Substitutions in a minibinder against a Bdellovibrio DUF3617 protein

The target was a DUF3617 family protein from Bdellovibrio sp.

Target sequence: MKTFMLILISVLSLAATKSKVKPTAATTALAAGQWHSEAHFKLNGIPMPPSDDKNCVTKEETKDVKKAIEESLARNDCKLITWVMKKETVDATVSCANDDFSADGTLKGTFSQKKYDLAGDIQGKHKLLGKARAHVKLTGEWIGECKQ

Starting binder: NKEFEEFLEEVDELVEENLDLPLPEIVFKALRALAEFRQGRGFSFREQMNQIEEVMEFTEEVAEEKRKEREENQ

Predicted structure:
Amino acid sequence: MKTFMLILISVLSLAATKSKVKPTAATTALAAGQWHSEAHFKLNGIPMPPSDDKNCVTKEETKDVKKAIEESLARNDCKLITWVMKKETVDATVSCANDDFSADGTLKGTFSQKKYDLAGDIQGKHKLLGKARAHVKLTGEWIGECKQ
Amino acid sequence: NKEFEEFLEEVDELVEENLDLPLPEIVFKALRALAEFRQGRGFSFREQMNQIEEVMEFTEEVAEEKRKEREENQ
């Protein structure tokens, strides 16, 4: 179970707590500052109540989104398989496996300095759930500087 | 969290009532109950993921214990 949940957490790390280097291929990066994020997800068809978080993102955390995601994925037995980041879009795939769990996932959407809108689709097998599938919608909005 | 621990007591009863089902079906029912428990309670995404993991592990442990007890009492 830990690996499946950590895949979802790893996707959210982009929005809140990681990242040190700006991607050179993209024309925009996420702005440092206070962010309001929302996550909506279903697990095996069960709609979970949305989450609503406020997080401070530092300038260091905005510098290298891809590397931060790769490192977070690796800590969770996952690999980034494809990563395409153009202008203000991202399209990525991941693969995860350990003794108890295997899964593949996609993450697609848009981002800018002050906003992101991402959708994820993860499917796999888990010993306790059997087939496992999650759909996640992640949105975020910059709302100010952290000291406020 | 004391409210979540009280919710796990409801999961224990749910497992007892559904002990004849395959484990994945019991886990599915427990996760539906978790979604209902969360309504209006304002958990962060990380908290929600941790609760899913805890409910699944708790359900497995309780189901195994109750099946052993039922076999010993037959």

All structures and effects described here came from computational prediction, and none was confirmed by experiment.

The first candidate carried F45->Q in the binder's third helix, and its predicted affinity was far lower than that of the starting design, the initial reference. F45 had rested against target L8, I9, L12, A39, F41 and S51, a largely nonpolar surface well suited to an aromatic ring. With glutamine, the binder could not be placed with confidence, suggesting that this design depended on the ring.

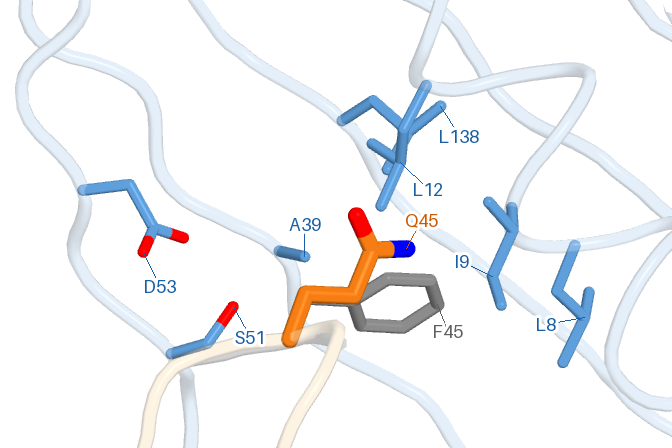
F45->Q, with the variant laid onto the earlier design's pose near target L8, I9, L12 and A39; the old side chain is gray, the new one orange and the target's residues blue. These views use one predicted model apiece and draw its polar contacts as dashes; some don't hold up in repeat predictions, and the text doesn't count them.

E60->Q, farther along the third helix, left predicted affinity about the same. Glutamate and glutamine both lay against target L128, so removing the charge while keeping the size brought no evident benefit.

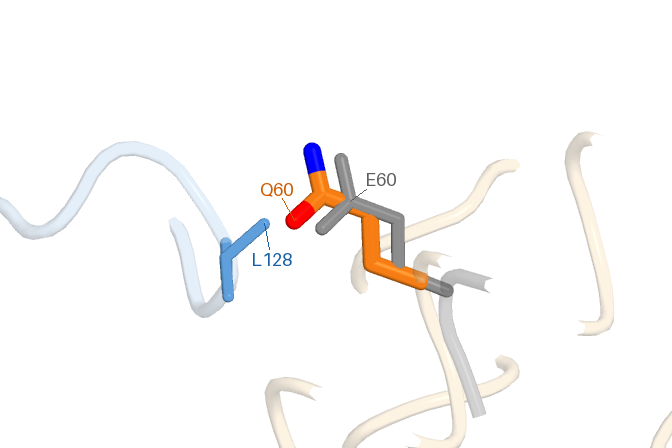
E60->Q beside target L128.

With E60->G, the binder came out ahead in the prediction. Glycine only grazed target L128, where glutamate had packed against it. Since glutamine had made no difference, the gain may have come from clearing a long polar side chain away from the leucine rather than from losing the charge alone. This candidate became the reference.

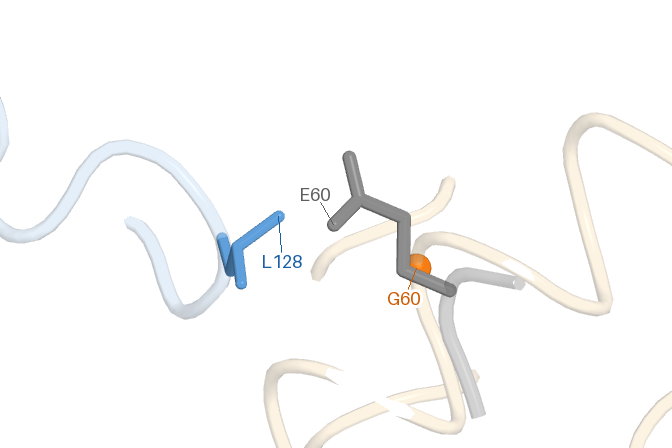
E60->G beside target L128.

A35->G, in the second helix, made predicted affinity far lower. The alanine had only brushed target I46, P47, M48 and P49, yet without it no reliable complex emerged. Such light contacts hardly explained the loss. Glycine favors helices less than alanine does, and may have unsettled the one facing this target loop.

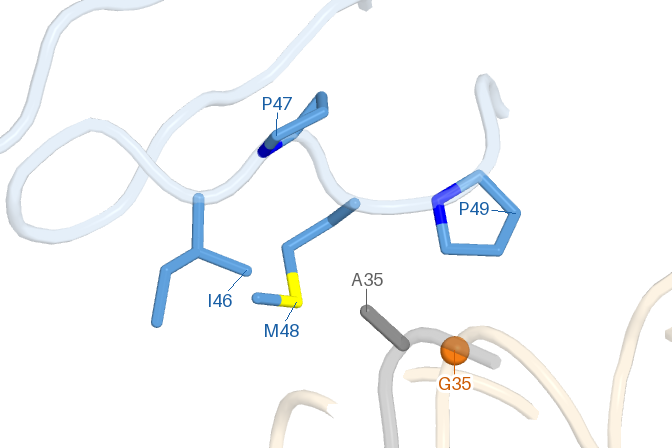
A35->G near target I46, P47, M48 and P49.

Predicted affinity was essentially unchanged by F28->Y, also in the second helix. Both rings lay on target N44 and I46, and the added hydroxyl appeared to be tolerated without contributing anything.

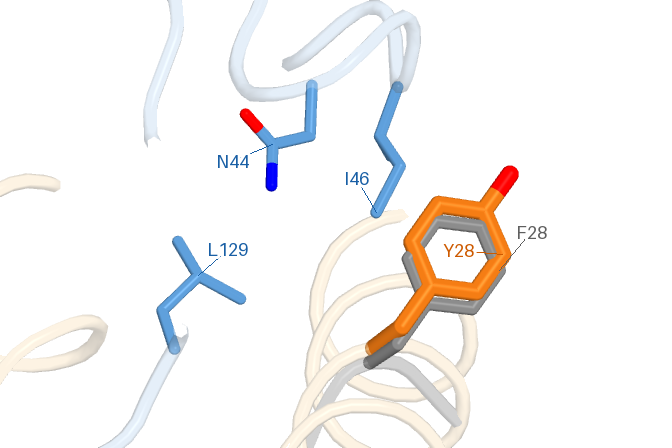
F28->Y with target N44, I46 and L129.

E53->H, in the third helix, gave a higher predicted affinity. Histidine packed against target K2, as glutamate had. Elsewhere, binder P24 gained contact with target G130 and binder A35 with target M48, and binder F43 formed a backbone-to-backbone hydrogen bond with target D52, while binder M49 lost target I9. Giving up an acid beside a lysine would not ordinarily help, so the benefit may have come from a small shift in how the binder sat. The substitution was kept in the new reference.

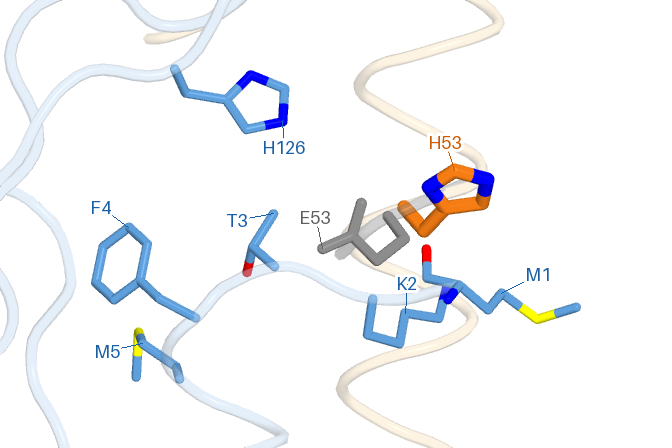
E53->H near target M1, K2, M5 and H126.

The candidate with R38->M, at the end of the second helix, came out ahead in the prediction. Arginine had barely reached target P49 in the reference, whereas methionine packed against it, and a flexible nonpolar chain plausibly suited the proline ring better than a charged one. Binder Q39 also gained contact with P49, and binder H53 with target M1. The recently gained contacts of binder A35 and F43 disappeared, as did one between binder F45 and target M5. The reference now carried E60->G/E53->H/R38->M.

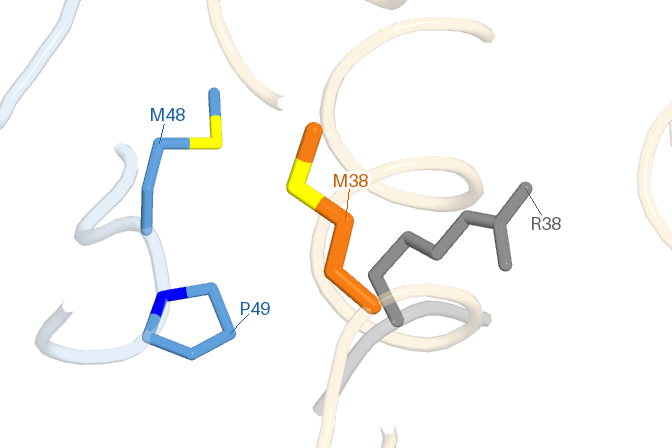
R38->M with target M48 and P49.

L23->S, near the start of the second helix, had no appreciable effect on predicted affinity. Neither leucine nor serine did more than skim target L128, consistent with a position at the rim of the interface.

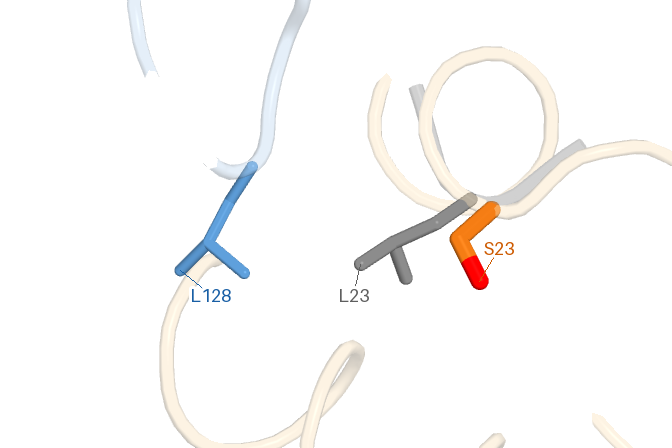
L23->S near target L128.

F45->Q was tried again, now in the current reference, and came out level in the prediction. Phenylalanine had contacted target L12, A39 and F41, while glutamine lay against I9, A39 and S51. The substitution that had been so costly in the starting design was thus tolerated here. The three retained changes may have made the binder less dependent on this site, although no candidate showed which of them mattered.

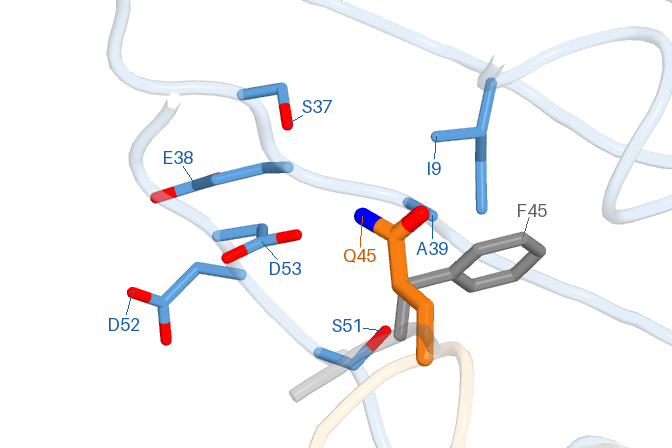
F45->Q among target I9, A39, S51 and D53.

With F45->M, predicted affinity again held steady. Methionine kept the ring's contact with target L12 but lost A39 and F41, a further sign that this reference did not need an aromatic group there.

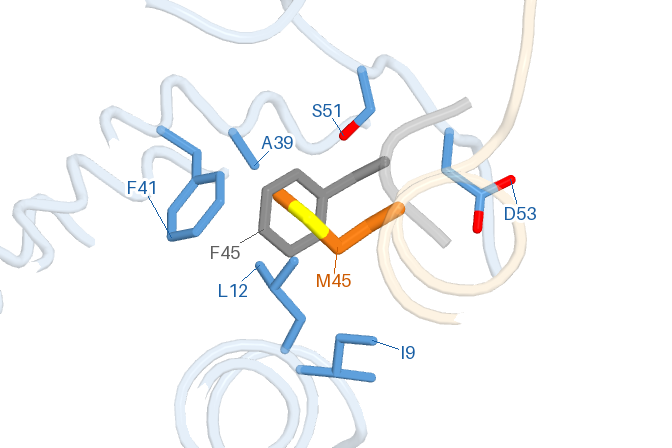
F45->M with target I9, L12, A39 and F41.

R46->H, at the next position in the third helix, came out neither ahead nor behind in the prediction. Arginine had marginal contact with target I9 and histidine with target L6, so neither seemed to contribute much.

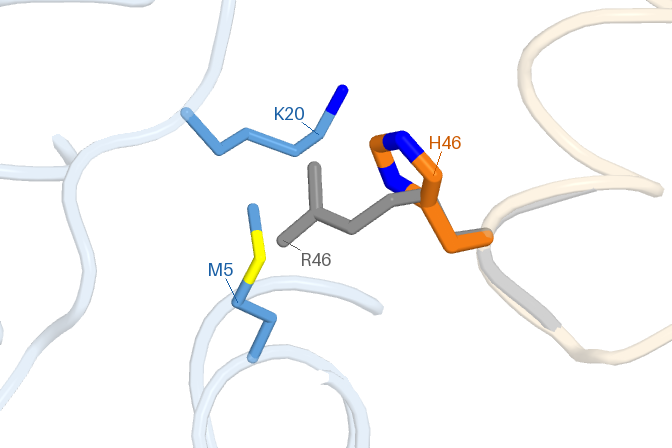
R46->H, with the old binder laid onto the new pose near target M5 and K20.

Predicted affinity was far lower with I52->K, in the middle of the third helix. Isoleucine had nestled against target F41 and M48, and with lysine the prediction found no dependable binding arrangement. The likely cause was the cost of burying a charge among nonpolar side chains.

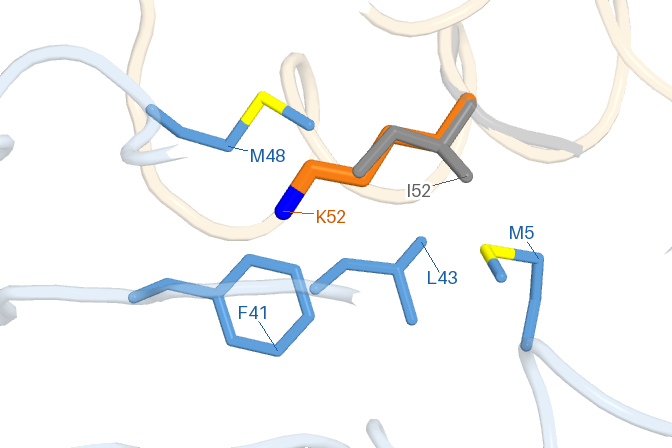
I52->K, with the variant laid onto the earlier design's pose near target M5, F41, L43 and M48.

E57->R reversed a charge in the third helix and left predicted affinity much as it was. Both side chains only grazed target L128, suggesting that the sign of the charge mattered little here. Binder M38 picked up a contact with target M48, without apparent benefit.

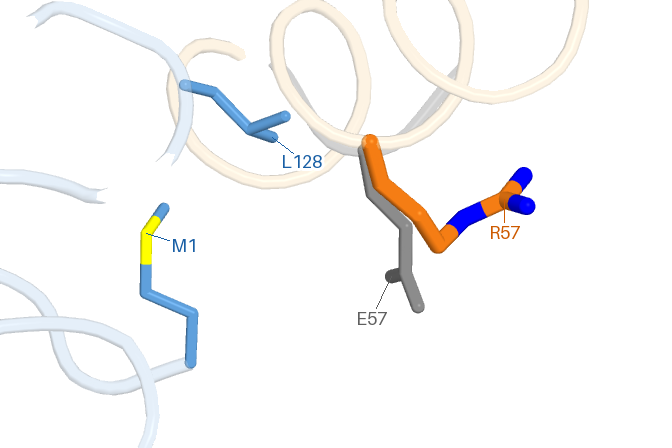
E57->R near target M1 and L128.

S44->A, in the loop before the third helix, was likewise neutral in the prediction. Serine had lightly touched target S51, D52 and D53, and alanine just reached S51. The hydroxyl appeared dispensable despite its polar surroundings.

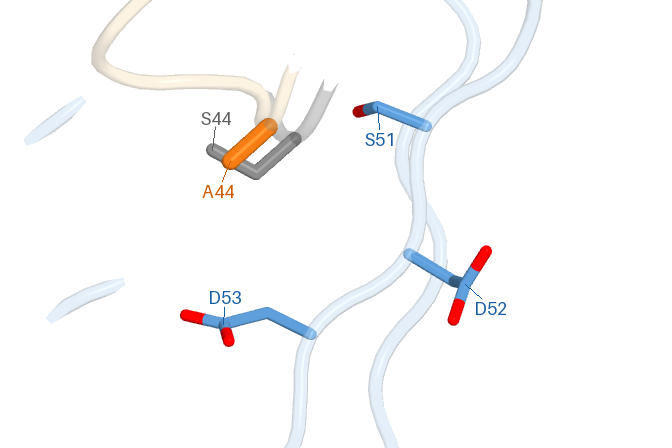
S44->A beside target S51, D52 and D53.

L31->R, in the second helix, came out far behind in the prediction. Leucine had packed on target L129, whereas arginine lay against target L43 and N44. Binder L23 gained contact with L129, and binder A35 and M38 with target M48, but binder V27, F28 and H53 lost target L128, N44 and M1, respectively. The new contacts evidently did not compensate, probably because a well-matched pair of leucines had been broken and a charge brought into a hydrophobic region.

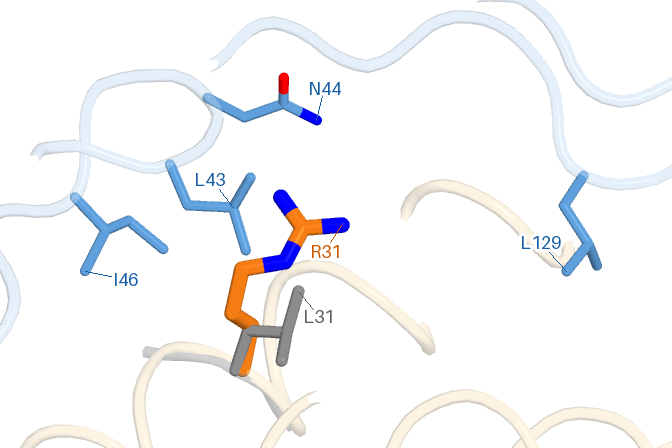
L31->R among target L43, N44, I46 and L129.

For F45->Y, predicted affinity stayed about where it was. Tyrosine kept target A39 and F41, exchanged L12 for I9 and made a backbone hydrogen bond with target S51, while binder M49 regained I9. As with glutamine and methionine in this reference, the contacts changed without a clear gain or loss.

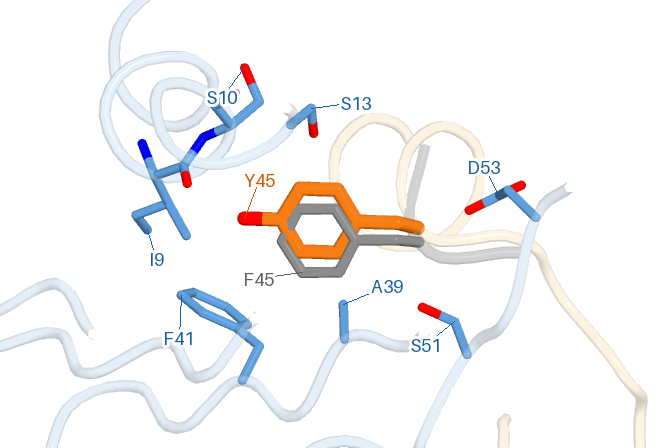
F45->Y with target I9, A39, F41 and S51.

F28->Q also came out even in the prediction. Phenylalanine had packed on target N44 and I46; glutamine kept I46 and formed hydrogen bonds to N44, including its backbone. Polar bonding may have made up for the lost ring, at a site that seemed to accept either kind of chemistry.

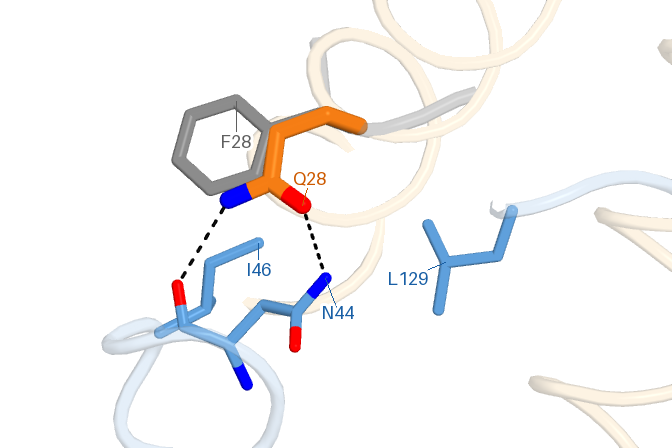
F28->Q with target N44, I46 and L129.

The best design overall was therefore the reference carrying R38->M/E53->H/E60->G. Its predicted affinity was far higher than that of the starting design, and its interface was modelled with confidence.

Final binder: NKEFEEFLEEVDELVEENLDLPLPEIVFKALRALAEFMQGRGFSFREQMNQIHEVMEFTGEVAEEKRKEREENQ

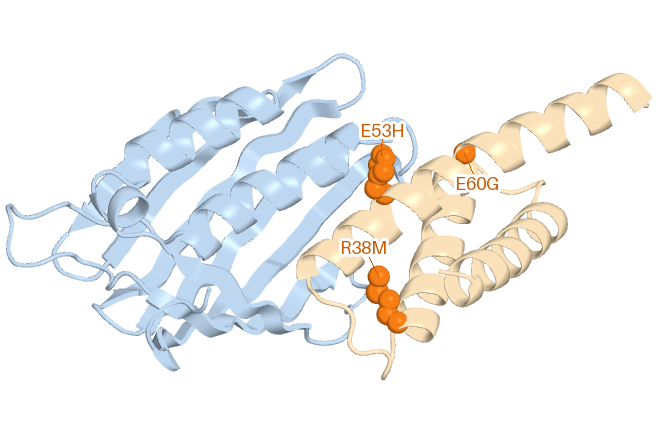
The final complex, with the target in pale blue, the binder in pale orange and the side chains that differ from the start as orange spheres.

Against this target, the predictions favored a mainly nonpolar face built from the binder's second and third helices. Binder I52 against target F41 and M48, and binder L31 against target L129, appeared to need hydrophobic side chains, since a positively charged residue at either was very costly. Around them, binder P24, V27 and M56 covered target L129 and its neighbors, binder M49 met target M5 and F41, and binder Q39 and Q48 engaged target P49, the latter through a hydrogen bond to its backbone. These supporting positions were never varied, so their importance was inferred from contacts alone.

At the other binder positions, the predictions preferred methionine at 38 against target P49, histidine at 53 beside target M1 and K2, and glycine at 60 near target L128. Glycine was not generally helpful, and was a substitution to avoid at 35. Phenylalanine at 45 was the safer choice, although the improved design also accepted tyrosine, methionine or glutamine. Position 28 took an aromatic ring or a hydrogen-bonding amide, and the peripheral positions 23, 44, 46 and 57 were indifferent to the changes tried. Added contacts or hydrogen bonds did not in themselves ensure a higher predicted affinity.